Interviewer: The target is alpha-ribazole phosphatase/probable phosphoglycerate mutase from Bacillaceae.

Its sequence is: MRIIIVRHGETNENAAKRYLGHYDAELNQHGQQQLRSLSETLKRTETQPITAIYSSDLVRAVESAQIIGNEFQIQPIPVFALRELHFGDFDCKTYEEIRQKDPERLEKWILNPYMVAPPNGETLLQLGKRVDDWWETILTTEQPTGTIVIVSHGGPIRWFLSKWVKGDPREFWNVEGLGHGKAMMIEWNQQTRIFTLGKKLEE

The starting minibinder is: MDLSELSDEEYVAVVAEAVAEMREVLGDPELTAYEALEIANFEWWNDGDLGDLSPRTRAVFMQILADIPRFERLVVLPAFRR

Backbone model:
């Protein structure tokens, strides 16, 4: 089975250097253009039929997936488990705003993000649990033919690359992720149950 | 470069070089090593890379984030005892 992992397009809040978790930010014009360009590249280069599109249910991911889905005439399936980390009280804030107002809670979180959540947010292990449970579901329900597109965020993508591709979730910080509106190809072997990382999609 | 393979002295030197690059990029000569790590964490979540930093320095900060206890022991705690 081939999988195309996509990071949603840029938002104004990304351009303004804000943490974005569950705050339901929309794509900006540049973000929309990023996904239109990606869709053209996929149409030109994808050799297998796209059979499903899954996305985070946050609007920036849904809009990104819809732009791809329009090109391939497939309606995306929204998935809560593919959401970015719940940043809680840090959500939609700049580093400077958080450091000025709540430097002690920021420090506690940064020093142990696996076990400490942003205030009213979730830990990295909690994010990992929901991503893992969803991948187990997908790998049992999909057939080893065609291509699946998955549109998500920086955190869930890096969790997948570390735990499922590299086999070590501590590699979360060391895996090379995706820029906004970028994609990478991954192959799933049903017999070996191994993911093989492909190259990033070229423009 | 793999920080886990460095001696403690080599680790401290490599981390100091990475912090110095961030001070230069941000124009903040007073930036502490800990503040540099906070900024690296923020940029990591925001856009998936540290576009203003060299790839080498980016990789150093990502590896510090992967082993915070070593960074605290070798860089943060000694600075407070001086």
């Amino acid at each position: 089975m081939r999988i195309i992992i996509v990071r949603h397009g840029e938002t104004n809040e990304n351009a303004a250097k804000r943490y974005l978790g569950h705050y339901d930010a929309e794509l900006n014009q540049h973000g929309q253009q990023q996904l239109r360009s990606l869709s053209e590249t996929l149409k030109r280069t994808e050799t297998q039929p796209i059979t499903a599109i899954y996305s985070s249910d946050l609007v920036r991911a849904v809009e990104s997936a819809q732009i791809i889905g329009n090109e391939f005439q497939i309606q995306p399936i929204p998935v809560f488990a593919l959401r970015e980390l719940h940043f809680g009280d840090f959500d939609c804030k700049t580093y400077e705003e958080i450091r000025q107002k709540d430097p002690e809670r920021l420090e506690k979180w940064i020093l142990n993000p696996y076990m400490v959540a942003p205030p009213n947010g979730e830990t990295l292990l909690q994010l990992g649990k929901r991503v893992d449970d969803w991948w187990e579901t997908i790998l049992t329900t999909e057939q080893p033919t065609g291509t699946i597109v998955i549109v998500s965020h920086g955190g869930p993508i890096r969790w997948f690359l570390s735990k499922w591709v590299k086999g070590d979730p501590r590699e979360f910080w060391n895996v090379e992720g995706l820029g906004h509106g970028k994609a990478m190809m991954i192959e799933w072997n049903q017999q070996t149950r191994i993911f093989t990382l492909g190259k990033k999609l070229e423009e | 470069m793999d920080l886990s393979e460095l001696s403690d002295e080599e680790y401290v030197a490599v981390v100091a070089e990475a912090v110095a690059e961030m001070r230069e990029v941000l124009g903040d000569p007073e930036l502490t090593a800990y503040e540099a790590l906070e900024i690296a964490n923020f940029e990591w979540w925001n856009d998936g890379d540290l576009g203003d930093l060299s790839p080498r320095t980016r990789a150093v900060f990502m590896q510090i984030l992967a082993d915070i206890p070593r960074f605290e022991r070798l860089v943060v705690l000694p600075a407070f005892r001086r």

Designer: All structures and binding outcomes here are computational estimates, and none has been measured.

Interviewer: Binder W45, on helix 2, nestles among target Y19, E84, L85, F87, W109, G155, F172 and W173. Would you expect W45F to loosen the binder's hold?

Designer: Yes, the predicted hold loosens sharply, and no reliable bound arrangement emerges. Phenylalanine is still aromatic, but probably too small to fill this pocket. The starting design remains the parent, the best so far.

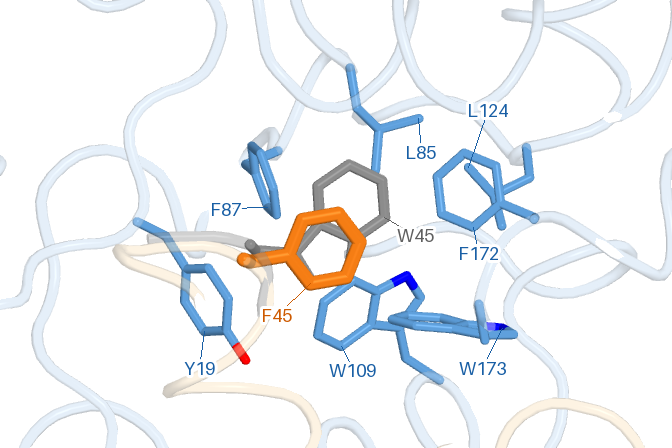
W45F, with the old side chain in gray, the new one in orange, and target residues including Y19, F87 and W173 in blue. Here and below, any dashes link polar atoms that lie close in one sampled model; the text goes by what most predictions agree on, which may be fewer bonds.

Interviewer: Binder N41, on helix 2, hydrogen-bonds to target Y19 and touches I110. Does N41F weaken or strengthen the association?

Designer: It does neither in the predictions, so N41 stays. The ring meets target W109, I110, P113 and W173, but the hydrogen bond goes, and binder W45 loses touch with target W109 and W173. Gains and losses may cancel.

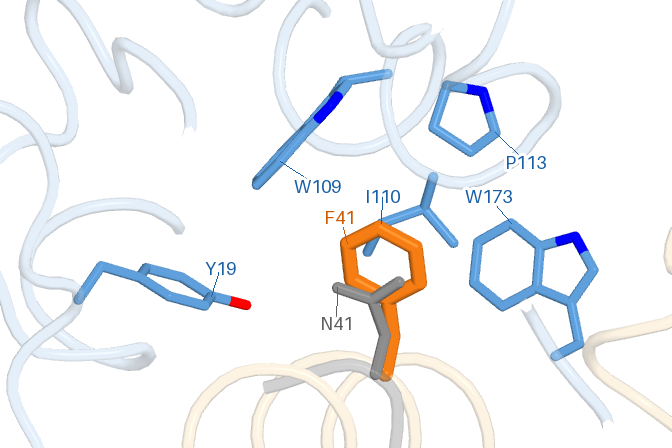
N41F beside target Y19, W109, I110, P113 and W173.

Interviewer: Binder M62, on helix 3, only grazes target W173 and N174. Would M62R be a step backward?

Designer: No, predicted binding stands still, and the parent is kept. Arginine brushes the same residues, probably too lightly to matter.

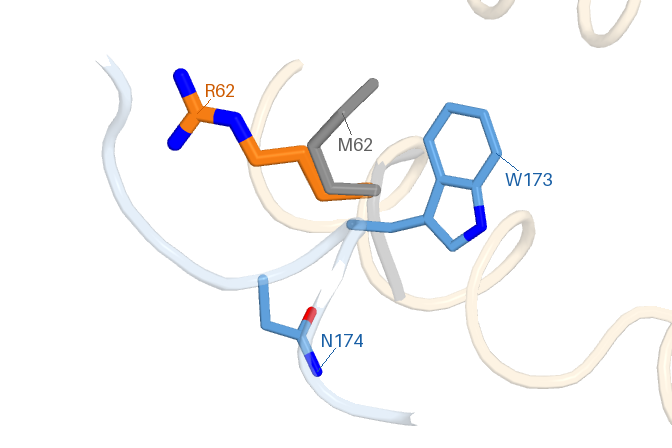
M62R near target W173 and N174.

Interviewer: Binder N46, on helix 2, hydrogen-bonds to the target's N14 backbone and rests against K17. Would N46W loosen the hold?

Designer: Yes, the modelled hold loosens, so N46 stays. Tryptophan keeps those contacts and adds packing against target N14, but binder E43 loses its salt bridge to target K17. The bulky ring may disturb this polar patch.

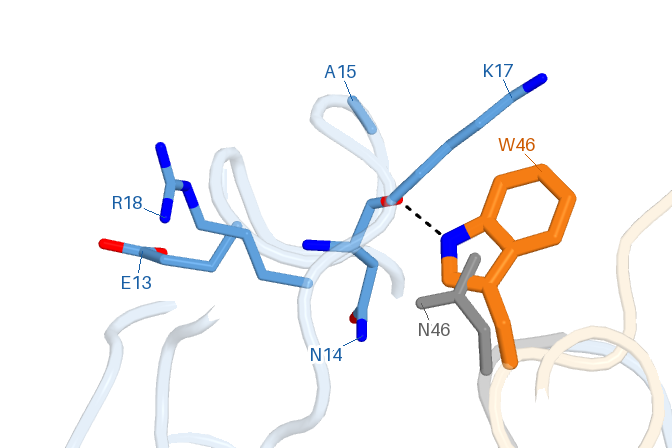
N46W with target N14, K17 and their neighbors.

Interviewer: Binder E35, on helix 2, forms a salt bridge with target R99. Does E35Q weaken or strengthen the association?

Designer: Neither, as computed, and the mutation is set aside. Neutral glutamine still lies against target R99, suggesting that the charge pairing adds little here.

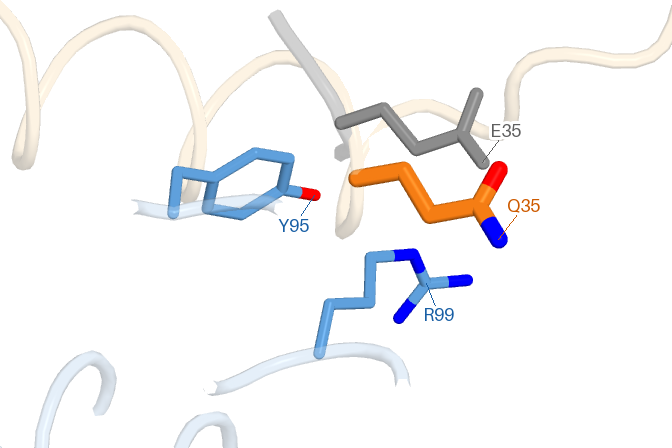
E35Q beside target Y95 and R99.

Interviewer: Binder D47, in a loop, skims target R7, L178, G179 and H180. Would D47E be a step backward?

Designer: No, the prediction is more like standing still, so D47 remains. Glutamate only grazes target R7. It carries the same charge, and its extra reach apparently finds no firm partner.

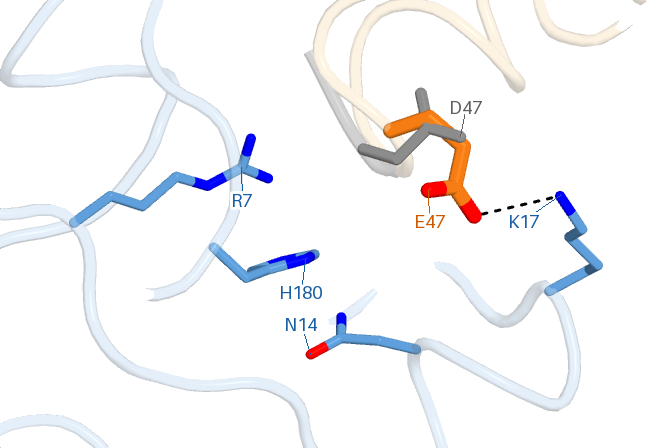
D47E near target R7, N14, K17 and H180.

Interviewer: Binder F42, on helix 2, lies against target K17, R18, Y19, T94 and Y95. Would you expect F42D to loosen the hold?

Designer: Yes, the predicted loss is large, and F42 is kept. The variant has no dependable placement on the target. A short, charged aspartate probably cannot replace a ring spread across tyrosines and the hydrocarbon stems of lysine and arginine.

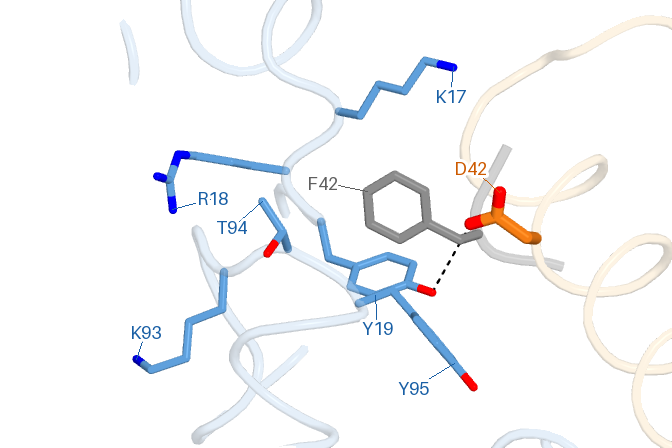
F42D among target residues including K17, R18, Y19 and Y95.

Interviewer: Binder F80, on helix 4, has no consistent contact with the target. Does F80R weaken or strengthen the association?

Designer: It strengthens the predicted association, and this variant becomes the parent. Arginine forms a salt bridge with target E107, so a long, positive side chain seems to put an idle position to use.

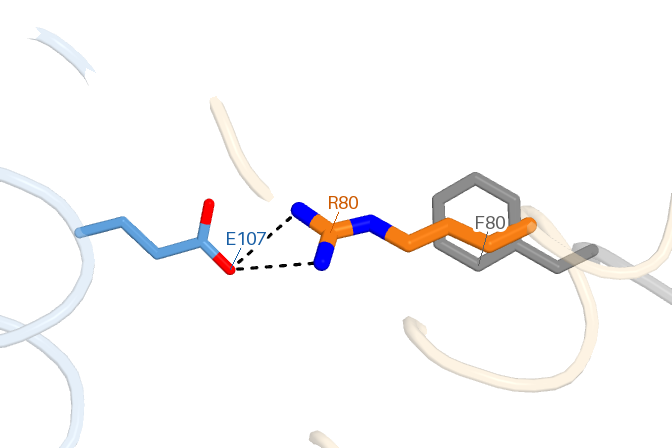
F80R with target E107.

Interviewer: In this parent, binder W45 still sits among target Y19, E84, L85, F87, W109, F172 and W173. Would W45R be a step backward?

Designer: Yes, computed binding worsens greatly, with no trustworthy bound structure, so W45 stays. Even with target E84 nearby, this largely hydrophobic pocket probably accommodates a charge poorly.

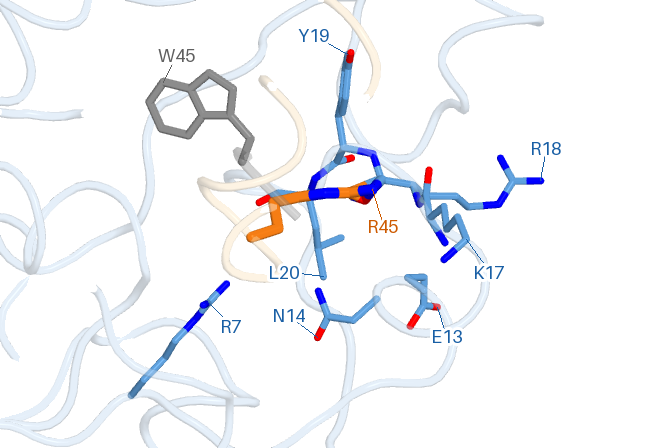
W45R with target residues including R7, N14, K17 and Y19.

Interviewer: Binder L65, on helix 3, leans on target W173. Would L65V loosen the hold?

Designer: Yes, it is predicted to loosen, and leucine stays. Valine also touches target W173, so the contacts alone don't explain the loss. Its shorter reach or lower helix propensity might contribute.

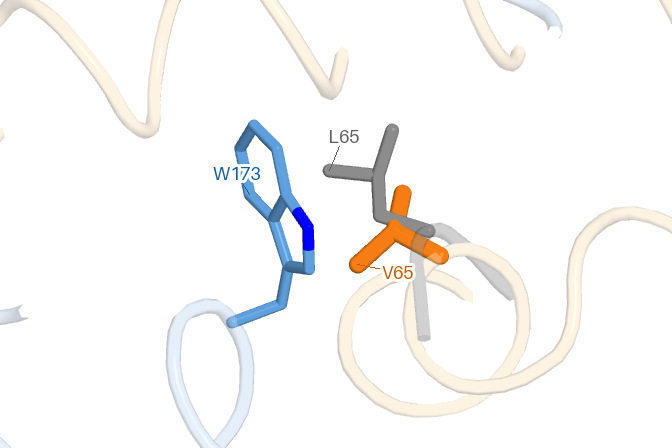
L65V beside target W173.

Interviewer: This round returns to binder W45 in its aromatic-lined pocket. Does W45M weaken or strengthen the association?

Designer: It greatly weakens the modelled association and is dropped. Of the pocket contacts, methionine keeps only target F172 and W173. Binder F42 picks up target T94, but binder N41 loses its hydrogen bond to target Y19, and binder D47 a salt bridge to target R7. Being hydrophobic is apparently not enough without tryptophan's broad, flat shape.

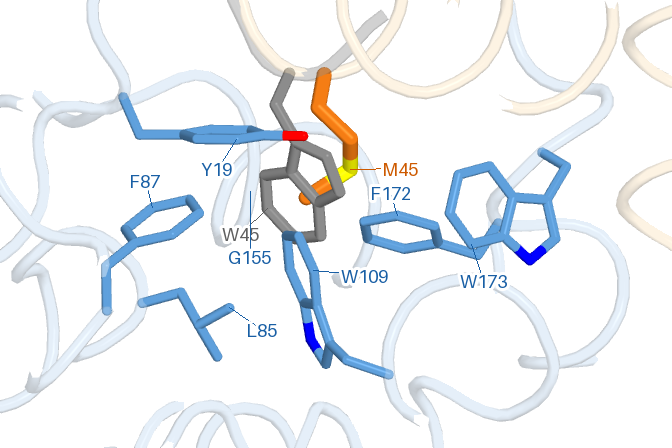
W45M among target residues including Y19, W109, F172 and W173.

Interviewer: Binder I68, on helix 4, touches target L111. Would I68T be a step backward?

Designer: No, it is a predicted step forward, and it joins F80R in the parent. Threonine still touches target L111 and also hydrogen-bonds to its backbone. Adding a polar bond while preserving the packing likely explains the gain.

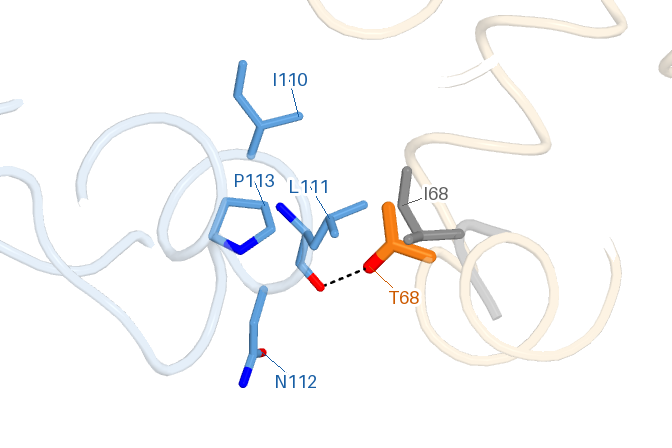
I68T beside target I110, L111, N112 and P113.

Interviewer: Binder A66, on helix 3, sits against target W173. Would you expect A66V to loosen the hold?

Designer: Yes, the computed hold loosens, so alanine stays. Valine still meets target W173, while binder E38 gains contact with target L106 and binder N41 loses contact with target W109. The added bulk may nudge the helices into a poorer fit.

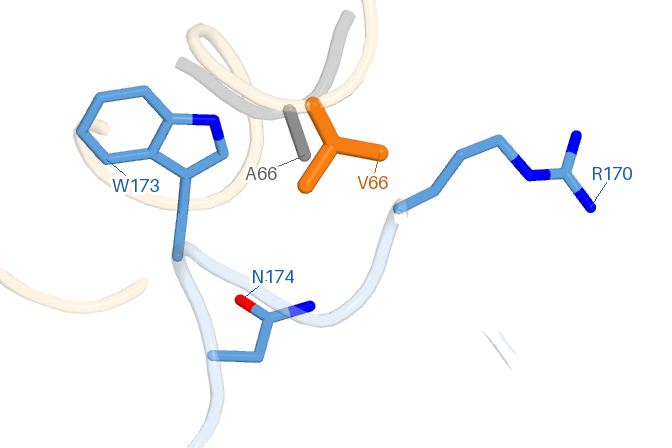
A66V near target R170, W173 and N174.

Interviewer: Binder W45 spans the pocket from target Y19 to W173. Does W45H weaken or strengthen the association?

Designer: It weakens it severely in the predictions, and the parent stands. Histidine packs only against target Y19, with a backbone hydrogen bond to target R7. Binder N41 loses target W109, binder W44 its hydrogen bond to target W173, and binder D47 a salt bridge to target R158. Again, a smaller ring seems unable to fill the pocket.

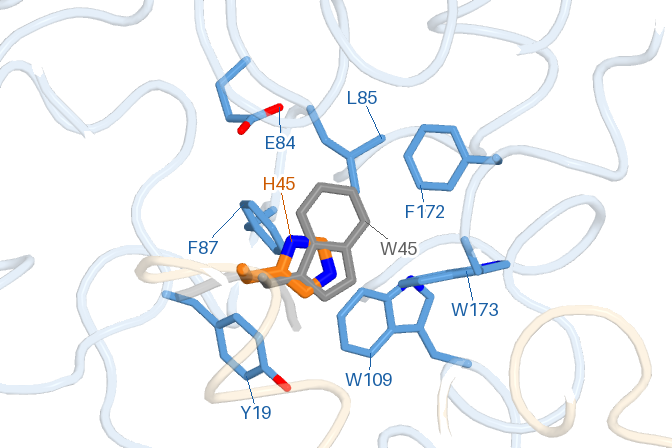
W45H among target residues including Y19, E84, W109 and W173.

Interviewer: Binder W44, on helix 2, contacts target R158, F172 and W173, and hydrogen-bonds to the W173 backbone. Would W44L be a step backward?

Designer: No, modelled binding improves, and the parent takes on W44L. Leucine touches only target W173. However, the binder's N46 backbone now bonds to target H180, and binder M62 settles against target W173 and N174. Binder L37, N41 and D47 lose contacts with target I110, W109 and R7, respectively. The smaller side chain may let the binder seat better overall.

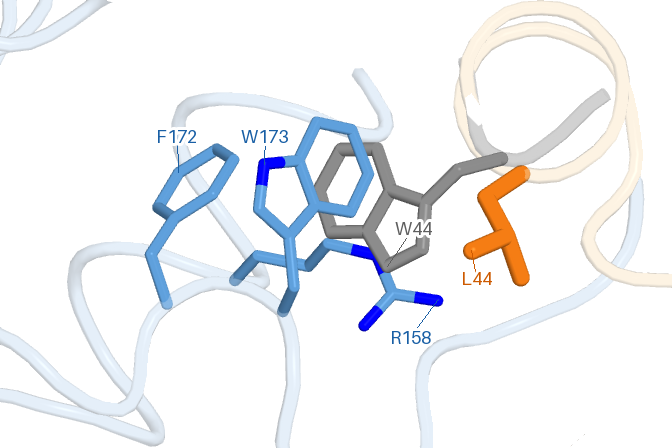
W44L beside target R158, F172 and W173.

Interviewer: Binder L65 still rests on target W173. Would L65M loosen the hold?

Designer: No, the expected hold is about the same, so L65 remains. Methionine keeps that contact, and the binder's Q63 backbone gains a hydrogen bond to target N174. Unlike valine, methionine may match leucine's reach and comfort in a helix.

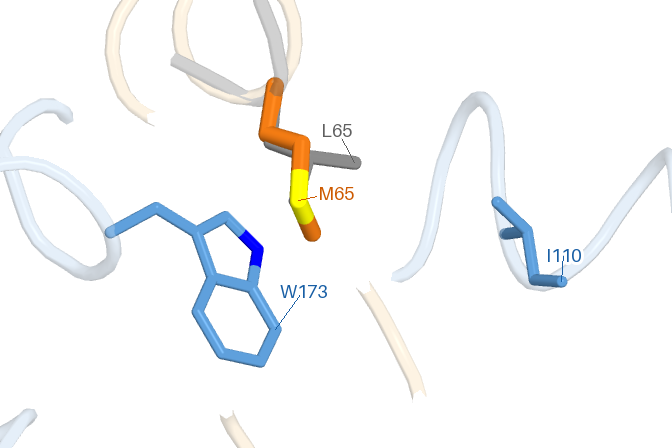
L65M near target I110 and W173.

Interviewer: Binder M62 now lies against target W173 and N174. Would M62K be a step backward?

Designer: No, predicted binding hardly moves, and methionine stays. Lysine meets the same residues, its hydrocarbon stem probably standing in for methionine.

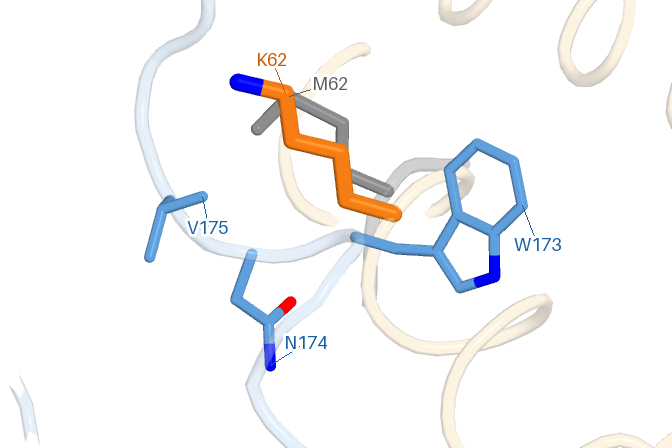
M62K beside target W173, N174 and V175.

Interviewer: Which design comes out best overall?

Designer: The one carrying W44L, I68T and F80R. It is predicted to bind far better than the start, with a confidently modelled interface.

Its sequence is: MDLSELSDEEYVAVVAEAVAEMREVLGDPELTAYEALEIANFELWNDGDLGDLSPRTRAVFMQILADTPRFERLVVLPARRR

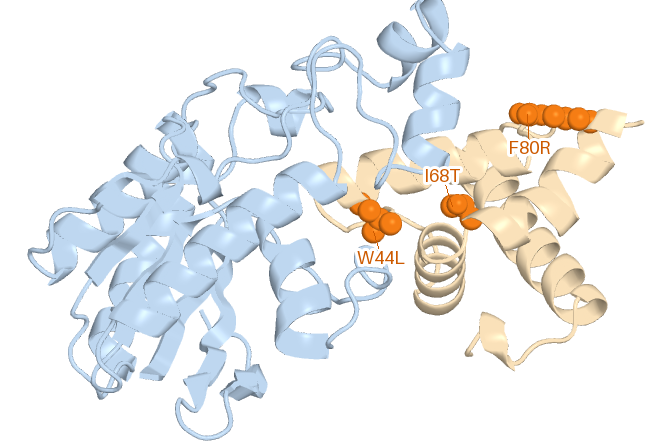
The final complex, with the target pale blue, the binder pale orange, and the side chains changed by W44L, I68T and F80R as orange spheres.

Interviewer: What does this target want from a binder?

Designer: The predictions favor two aromatic anchors on binder helix 2: W45 in the pocket lined by target Y19, F87, W109, F172 and W173, and F42 across target K17, R18, Y19 and Y95. Beside these anchors, they prefer leucine at 44 and asparagine at 46 to tryptophan.

Against target W173, they favor leucine or methionine at binder position 65 and a small alanine at 66, while 62 tolerates methionine, lysine or arginine. On helix 4, they reward polar groups with a partner: T68 for the target's L111 backbone and R80 for target E107.

They argue against a smaller or charged residue at binder position 45, aspartate at 42, and valine at 65 or 66. Extra contacts from one side chain do not assure better predicted binding, since its neighbors can lose theirs.